Side-chain requirements of an antibody Fv directed at a Haematobacter AsnC family regulator

The surface covered by the binder runs from an acidic helix, through a loop and the strand that follows it, to a mixed aromatic and polar patch near the N-terminus. It belongs to an AsnC family transcriptional regulator from Haematobacter, and the sequence used may be one domain of the protein. All structures and effects on binding described here are computed, and none is measured.

Target sequence: MRCIFVQLRCTPGKTYAVADAIYDREVVSELYSTSGEWDLLAKIYIPEEEDTGRWLADNLFDIADIQRSLTTMTFKAF

Starting Fv: VH: QVQLQQPGTELVKPGASVKLSCKASGYIYYFDRIHWVKQRPGQGLEWIGHIKLYDGKTNYNEKFKRMATLTVDKSSSTAYMQLSSLTSEDSAVYYCARADYFGTHRIHYWGQGTSVTVSS VL: EIQMTQTTSSLSASLGDRVTISCRASQDVSYRLNWYQQKPDGTVKLLIYYTSLLASGVPSRFSGSGSGTDYSLTISNLEQEDIATYFCQQRYNGLTTFGGGTKLEIK

Computed backbone of the complex, before any changes:
């Protein structure tokens, strides 16, 4: 499993609806609401053989009311 | 520590209803769901449905939709499942279960189960 | 609904053995596969989520693998406390079903 972090900007007033949809898909390990320019922070494990961009498009980014995203790839856990 | 408290046994007559309780302890998160699961003796687990503790929204397994009703009393952090028109096939242990509270959202904590016996 | 099949209903092994429990889905569940342990006293806990991720506090001798329709739980170095029934669970698209369970006994 490859670990990545995704920050999401949601349509104003829709953050909890986006979070509910993410929960029901069971595609994230951890999900947090955050302050600042981003609304949600997701910790995601992706199978090593999967393409990260395609996986996100198929499993996360088709959820309504996601306006922007930022994906942070990780290399090593300490 | 998060715990779920269920009564140990219920004895009911055929055709009657029963209301099972599941009291959650610890912090209640907005997305907390209580799941209900049936297990007949010597059988596997069957998912009945879940209810969100915070707002009472429900999701049911279609198989149980006509006989099970899930409710919540938010002030006491207690979820309820009412089972209607019971038959001997409804004799089972009924578990409630709750997701891990911070971020993981997997069914993680289980009650000890309530043993329901339907007999005349 | 997605059917979950555990073809082995009962299994005996010796302490220290490595055992593998299989679970098959009626359709692709895309890694949304969990494993639960039910002790003889009825106590249930989560072992593995999302195919291979260890739940908090679960010993590393438990591992999960699989993809598509075929998944497995492996217990290495079997211990007395591992006497239990093991259930797989799928959660594809918000609905969930459990496998029939595999009862593990120590001979």
């Amino acid at each position: 499993m490859r670990c990545i972090f995704v920050q999401l900007r949601c349509t104003p007033g829709k953050t909890y609806a986006v979070a509910d949809a993410i929960y029901d898909r069971e595609v994230v390990s951890e999900l947090y609401s955050t302050s600042g320019e981003w609304d949600l922070l997701a910790k995601i494990y992706i199978p090593e053989e999967e393409d990260t961009g395609r996986w996100l498009a198929d499993n996360l980014f088709d959820i309504a009311d996601i306006q922007r995203s930022l994906t942070t790839m990780t290399f090593k856990a300490f | 520590q998060v715990q779920l408290q269920q009564p140990g046994t219920e004895l009911v007559k055929p055709g009657a209803s029963v209301k099972l309780s599941c009291k959650a302890s610890g912090y209640i998160y907005y997305f907390d769901r209580i799941h209900w699961v049936k297990q007949r003796p010597g059988q596997g687990l069957e998912w009945i449905g879940h209810i969100k503790l915070y707002d009472g929204k429900t999701n049911y397994n279609e198989k149980f939709k006509r006989m099970a009703t899930l409710t919540v009393d938010k002030s006491s952090s207690t979820a309820y499942m009412q089972l209607s028109s019971l038959t001997s096939e409804d004799s089972a242990v009924y578990y409630c279960a709750r997701a891990d509270y911070f971020g993981t959202h997997r069914i993680h904590y289980w009650g000890q189960g309530t043993s329901v016996t339907v007999s005349s | 609904e997605i059917q979950m099949t555990q073809t082995t209903s009962s299994l005996s092994a010796s302490l220290g053995d490595r055992v593998t429990i299989s679970c098959r889905a009626s359709q692709d569940v895309s890694y949304r596969l969990n494993w639960y342990q039910q002790k003889p006293d009825g106590t249930v806990k989560l072992l593995i989520y999302y195919t291979s991720l260890l739940a908090s506090g679960v010993p590393s001798r438990f591992s999960g693998s699989g993809s598509g329709t075929d998944y497995s739980l492996t217990i290495s170095n079997l211990e007395q406390e591992d006497i239990a029934t093991y259930f797989c669970q799928q959660r594809y698209n918000g609905l969930t079903t459990f496998g029939g369970g595999t009862k593990l006994e120590i001979k």

Residues are numbered sequentially along each chain. At the outset, heavy-chain Y30 and F31 lie against the target helix around Y16, while heavy-chain R33 and K52 form salt bridges with its aspartates. CDR-H3 meets target Y23 and L31, and the light chain covers target M1, E26, Y45, P47 and their surroundings. Each step is compared with the working design, the best one so far.

1. With light-chain R91N, in CDR-L3, predicted affinity is higher. The asparagine still touches target E26 but gives up the arginine's salt bridge. Heavy-chain H105 leaves target Y23 and hydrogen-bonds to E26 through its backbone, while heavy-chain T104 bonds to the Y23 backbone. Removing the arginine may let CDR-H3 settle against the loop. This becomes the working design.

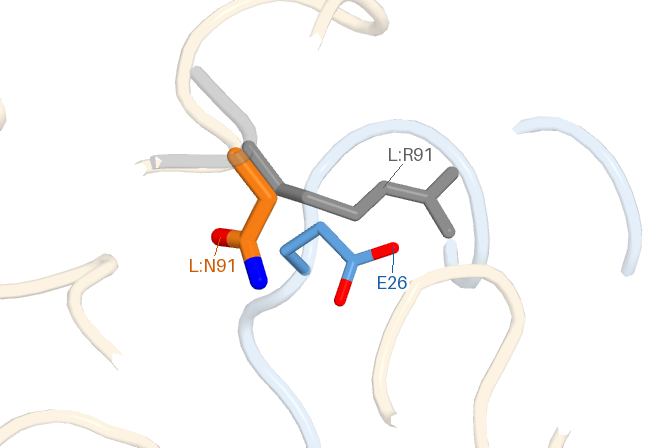
Light-chain R91N beside target E26, with the old side chain gray, the new one orange and target residues blue. Only one of the repeated predictions is pictured each time, with dashes for its possible hydrogen bonds; only those that persist from model to model count as bonds in the text.

2. Heavy-chain F31Y with light-chain Y31F/S52L scores below the working design. The new CDR-H1 tyrosine bonds to the backbone of target Y16, the CDR-L1 phenylalanine stays on target P47, and the CDR-L2 leucine reaches target M1. However, light-chain Y49 loses its hydrogen bond to target S29. No single substitution can be blamed.

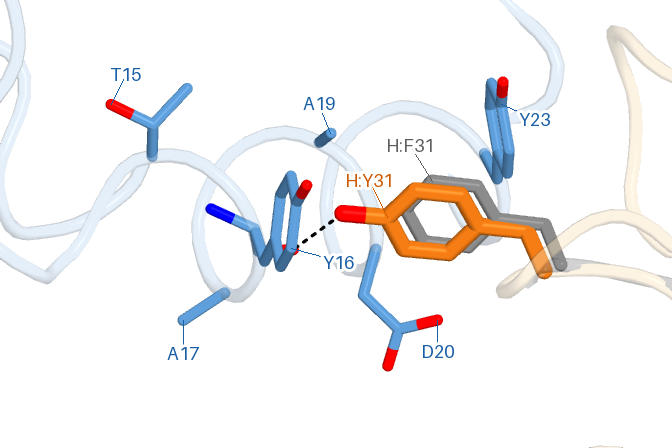
Heavy-chain F31Y with target Y16, A19, D20 and Y23.

3. Heavy-chain R106Y with light-chain Y50F/L53F comes out far behind in the prediction. The CDR-L2 phenylalanines add contacts with target W55 and M1, but CDR-H3 loses the arginine's hydrogen bonds to the backbone of target V28 and S29, along with bonds to Y23 and E26. The polar losses plausibly outweigh the added hydrophobic contact.

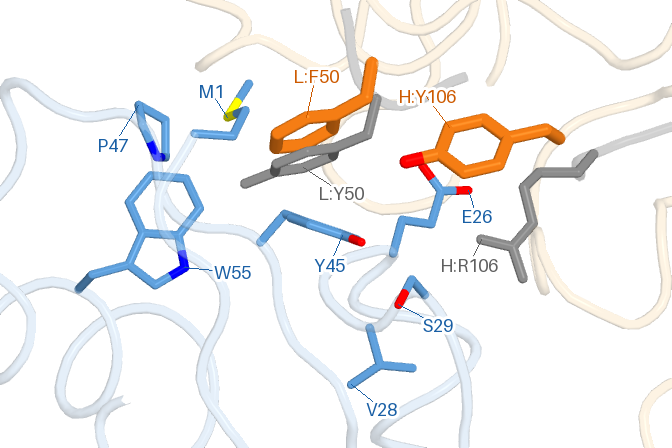
Light-chain Y50F and heavy-chain R106Y with target M1, E26, V28, S29 and W55.

4. Light-chain L53W is predicted to be very harmful. The indole keeps the leucine's contact with target Y45 and extends to M1, yet the bonds from light-chain Y49 to target S29 and from heavy-chain T104 to target Y23 disappear. A large ring here may push the neighboring interface out of register.

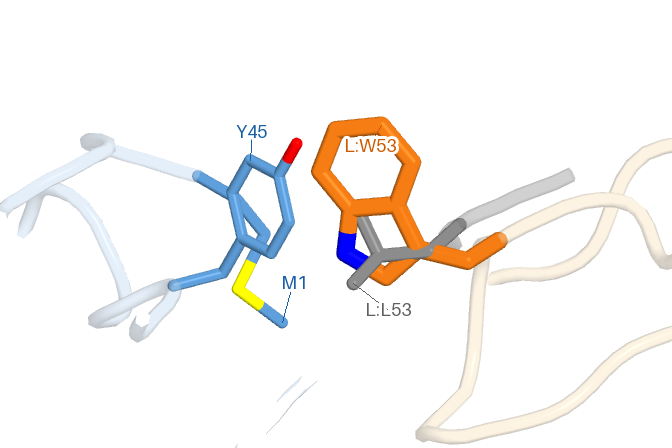
Light-chain L53W with target M1 and Y45.

5. Heavy-chain R106Y alone scores far below the working design. The tyrosine rests against target E26 and bonds to its backbone, but the bonds to V28 and S29 are gone, and heavy-chain T104 and H105 each lose a hydrogen bond. Arginine, long and rich in hydrogen-bond donors, seems to anchor CDR-H3. This substitution could by itself account for step 3.

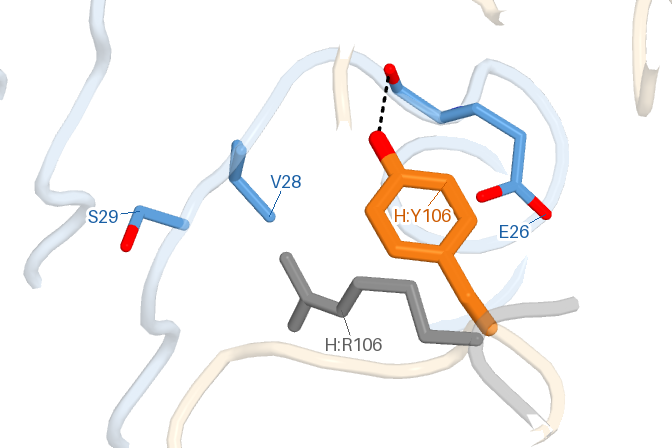
Heavy-chain R106Y with target E26, V28 and S29.

6. Predicted affinity is lower with light-chain L53R. The arginine adds a hydrogen bond to target Y45, but target S29 loses its bonds to light-chain Y49 and heavy-chain R106. As with tryptophan, a side chain larger than leucine appears to gain locally at its neighbors' expense.

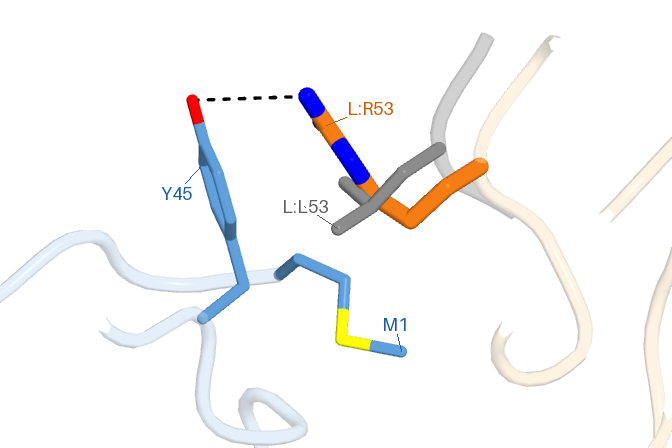
Light-chain L53R with target M1 and Y45.

7. Heavy-chain A99F/Y101H/T104I, all in CDR-H3, comes out behind in the prediction. The phenylalanine finds no stable partner, and the histidine, like the tyrosine, only grazes target Y23. The isoleucine trades the threonine's bonds to target Y23 and E26 for contacts along V27 to S29. Heavy-chain R33 also loses its salt bridge to target D20, suggesting a wider shift.

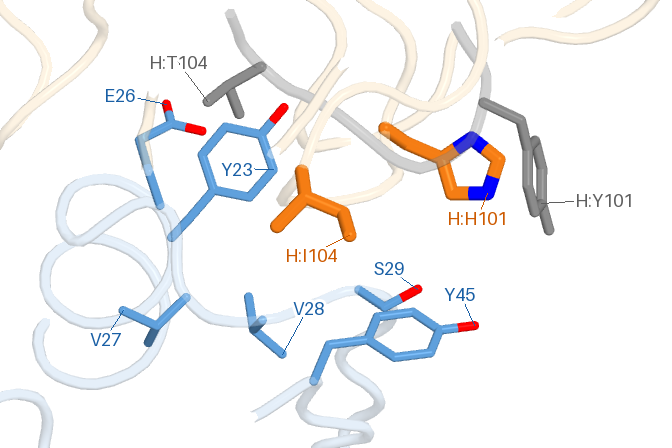
Heavy-chain T104I/Y101H with target Y23 and E26 to S29, the old binder superposed on the new pose.

8. Heavy-chain H105K lowers predicted affinity sharply. Although lysine might be expected to pair with target E26, it lies against Y23 and L31 instead. The histidine's hydrogen bonds to E26 are lost, as is the bond from heavy-chain R106 to target S29. The shape and bonding geometry of the imidazole probably matter more than a positive charge.

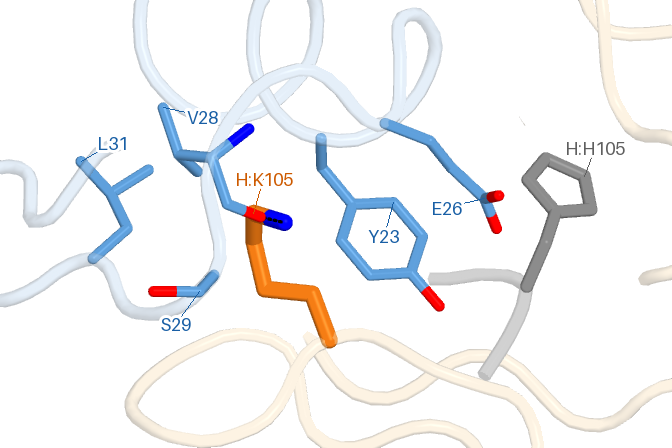
Heavy-chain H105K with target Y23, E26 and L31, the old binder superposed on the new pose.

9. Heavy-chain F31L/F102Y/H105Y scores below the working design. The leucine preserves the helix contacts, but the tyrosine at 102 retains only target Y32, losing S29 and E30. The tyrosine at 105 spreads along target E26 to S29 without the histidine's hydrogen bonds, and heavy-chain T104 and R106 each lose one. Broader contact does not seem to replace this polar network.

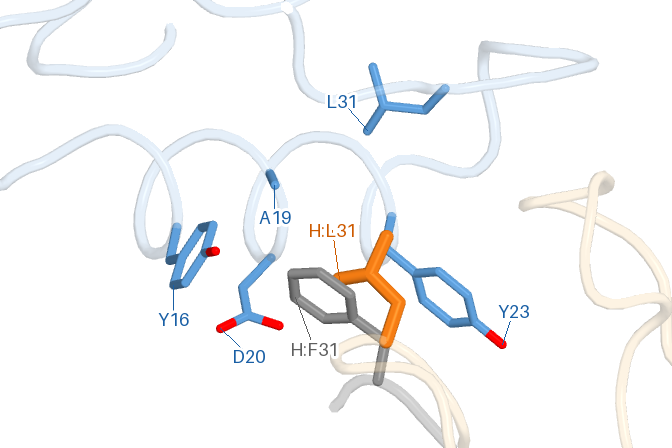
Heavy-chain F31L with target A19, D20 and Y23.

10. Heavy-chain R33I with light-chain Y50F/N91L comes out ahead in the prediction. The CDR-H1 isoleucine gives up the salt bridges to target D20 and D24 and makes no lasting contact. The phenylalanine extends from target M1 to P47 and W55, light-chain Y31 gains contact with target E49 and W55, and the leucine stays against target E26. A better fit on the hydrophobic patch is a plausible cause, though no substitution is isolated. All three enter the working design.

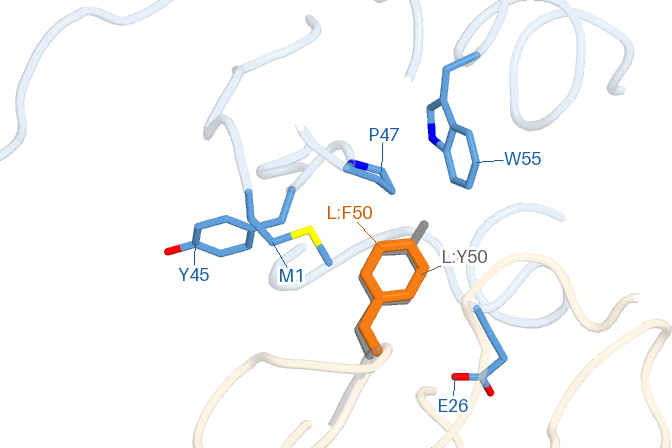
Light-chain Y50F with target M1, P47 and W55.

11. Heavy-chain G103D, in CDR-H3, is predicted to be very harmful. The glycine only brushes target Y23, and the aspartate makes equally faint contact with S29, which loses its bonds to heavy-chain R106 and light-chain Y49. A carboxylate may be poorly tolerated near target E26 and E30, or may distort the loop.

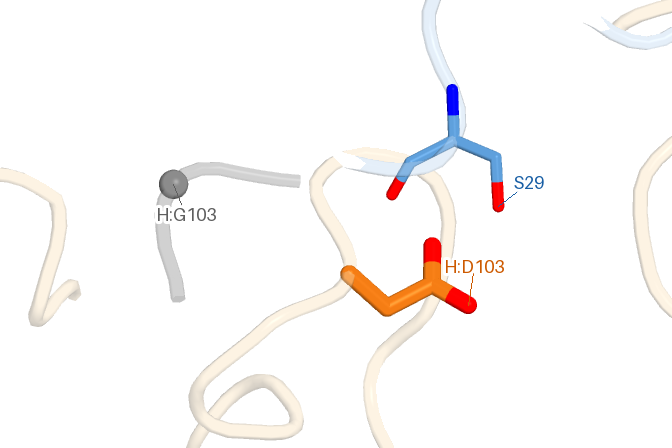
Heavy-chain G103D with target S29, the old binder superposed on the new pose.

12. With heavy-chain G103Y, predicted affinity is lower. The ring gains contact with target A19 and Y23 and nothing is evidently lost, so the contacts do not explain the result. The loop may prefer a small, flexible residue here.

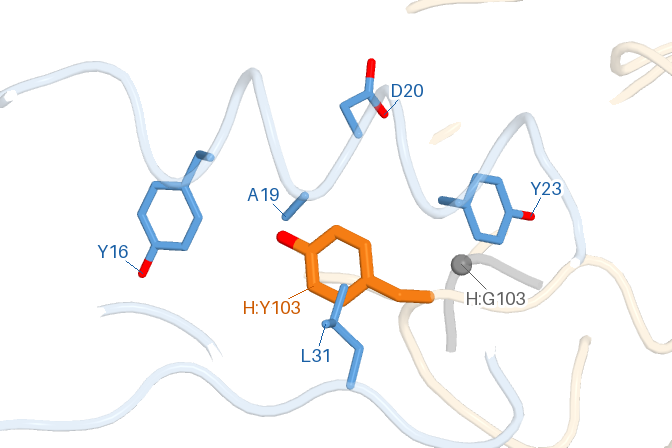
Heavy-chain G103Y with target A19 and Y23.

13. Heavy-chain F31I/T104R with light-chain G94Y scores below the working design. The arginine forms a salt bridge with target D24 and bonds to the D20 backbone, while the CDR-L3 tyrosine finds no partner. The isoleucine keeps only target Y23, where phenylalanine also covered Y16, A19 and D20. Reduced coverage of the helix may outweigh the new charge pair.

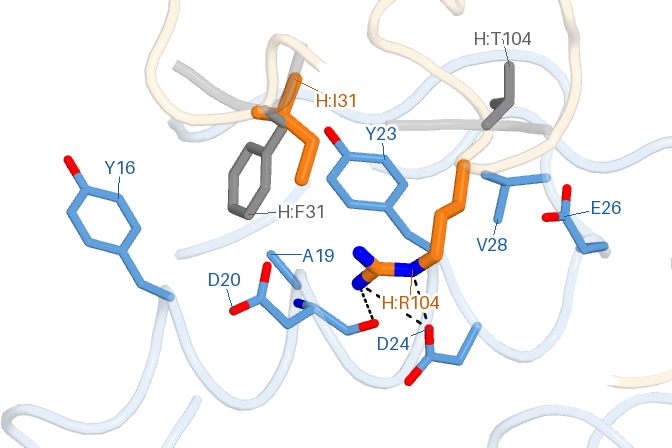
Heavy-chain T104R/F31I with target Y16, A19, D20, Y23 and D24.

14. Heavy-chain Y30K with light-chain S30N/L91P is predicted to be harmful. The asparagine gains a hydrogen bond to target N59, and the proline stays against E26. The lysine, however, scarcely reaches target Y16, where the tyrosine rested, and heavy-chain H105 loses a bond to target E26. Either loss could contribute.

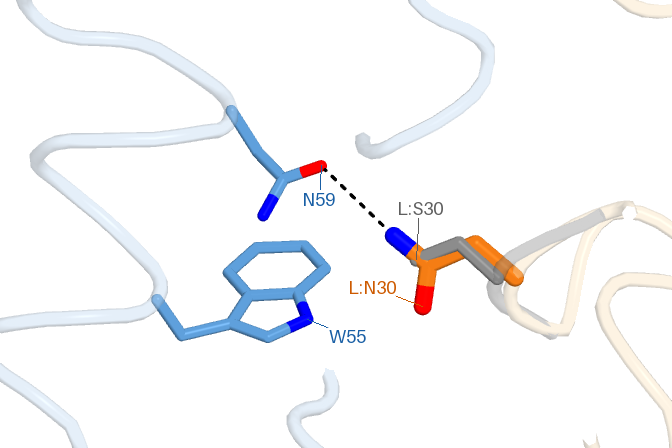
Light-chain S30N with target W55 and N59.

15. Heavy-chain F31N/Y101N with light-chain Y31N comes out far behind in the prediction. Heavy-chain position 31 retains only target Y23, and position 101 exchanges contacts with target Y23, E30 and L31 for a backbone bond to Y23. Light-chain position 31 loses its hold on target P47, E49, E50 and W55, and light-chain F50 also withdraws from P47 and W55. Asparagine is probably too small to replace these rings, though their separate shares are unknown.

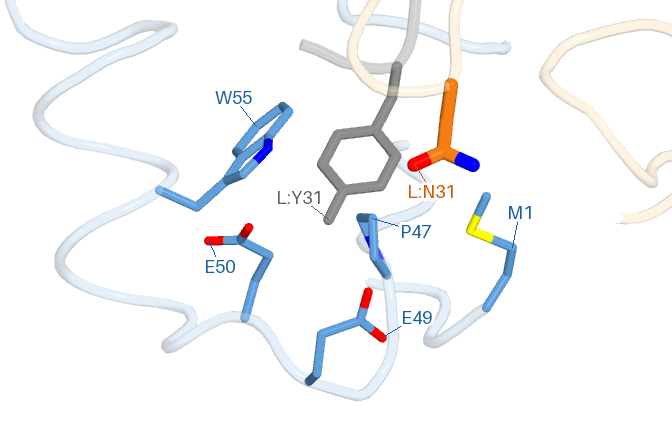
Light-chain Y31N with target P47, E49, E50 and W55.

16. Heavy-chain F31W/G103S with light-chain L91Y is predicted to be harmless, scoring about level with the working design. The tryptophan keeps target D20 and Y23 but loses Y16 and A19. The serine bonds to target E26, and the tyrosine lies against that residue as the leucine did. Gains and losses may cancel, and the substitutions are not carried forward.

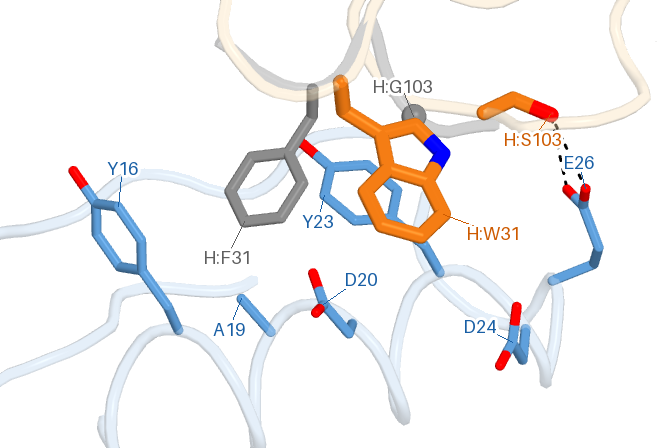
Heavy-chain F31W/G103S with target Y16, A19, D20, Y23 and E26.

17. Light-chain S30Y leaves predicted affinity essentially unchanged. The serine only skims target W55 and N59, and the tyrosine makes no persistent contact, suggesting a position at the rim of the interface. Serine is retained.

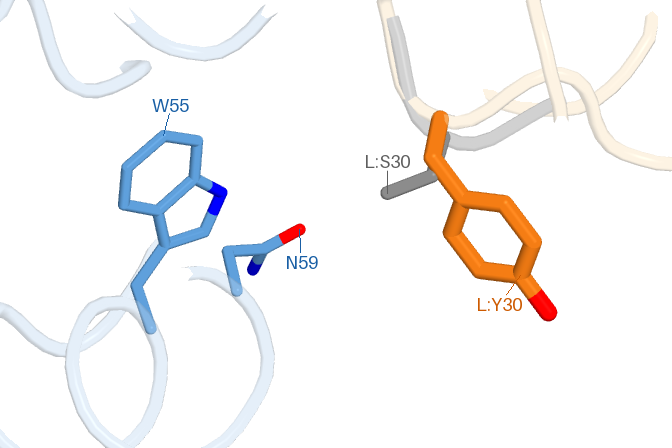
Light-chain S30Y with target W55 and N59.

18. Light-chain R32Y, in CDR-L1, scores far below the working design. The tyrosine touches target E26 but loses the arginine's hydrogen bonds to N59 and the R25 backbone. Neighboring light-chain Y31 also loses contacts with target E49 and E50. The arginine apparently ties the target's loop to its second helix while positioning CDR-L1.

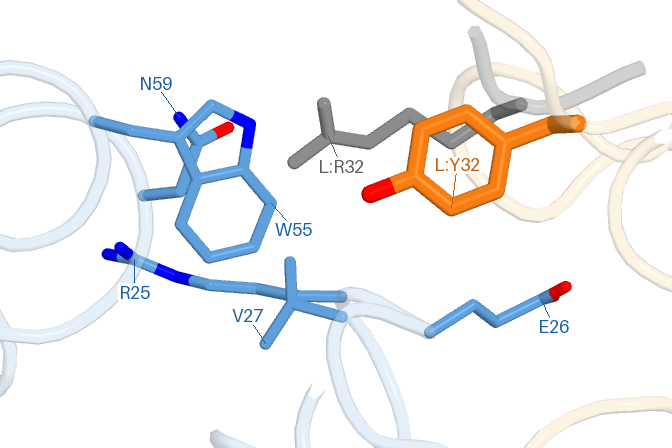
Light-chain R32Y with target R25, E26 and N59.

The best design overall is that of step 10, which carries heavy-chain R33I and light-chain Y50F/R91L relative to the start. It scores far above the starting Fv in the prediction, and its modelled interface is confident.

Final Fv: VH: QVQLQQPGTELVKPGASVKLSCKASGYIYYFDIIHWVKQRPGQGLEWIGHIKLYDGKTNYNEKFKRMATLTVDKSSSTAYMQLSSLTSEDSAVYYCARADYFGTHRIHYWGQGTSVTVSS VL: EIQMTQTTSSLSASLGDRVTISCRASQDVSYRLNWYQQKPDGTVKLLIYFTSLLASGVPSRFSGSGSGTDYSLTISNLEQEDIATYFCQQLYNGLTTFGGGTKLEIK

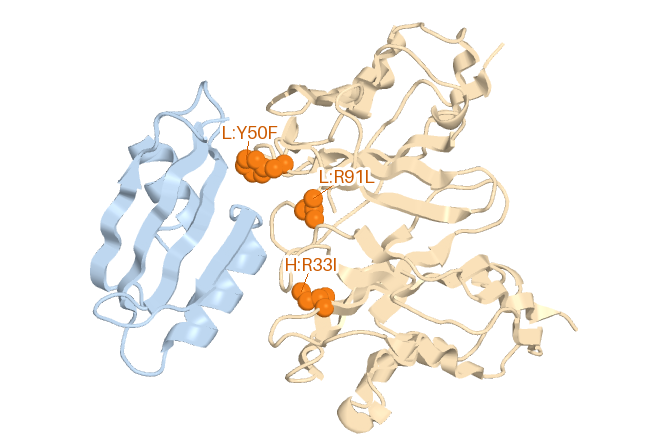
The final complex, with the target pale blue, the binder pale orange and the side chains that differ from the start shown as orange spheres.

The predictions favor a binder that secures the target's central loop with precisely placed hydrogen bonds. Heavy-chain H105 engages target E26, heavy-chain R106 the backbone of target V28 and S29, and light-chain R32 target R25 and N59. Replacing any one of these alone carries a large predicted cost. Loss of the bond from light-chain Y49 to target S29 also accompanies several poorer designs.

On either side, the predictions favor aromatic coverage, although this evidence comes from combined substitutions. Heavy-chain Y30, F31 and Y101 cover the helix from target Y16 to Y23, while light-chain Y31 and F50 cover target P47 and W55, with the tyrosine also bonding to E49 and E50. Leucine suits light-chain position 53, glycine suits heavy-chain position 103, and an uncharged residue suffices at light-chain position 91. The changes to avoid are extra bulk at light-chain position 53, an acidic or bulky residue at heavy-chain position 103, and shrinking the aromatic side chains together. Despite the acidic surface, the predictions do not favor pursuing salt bridges at the expense of fit.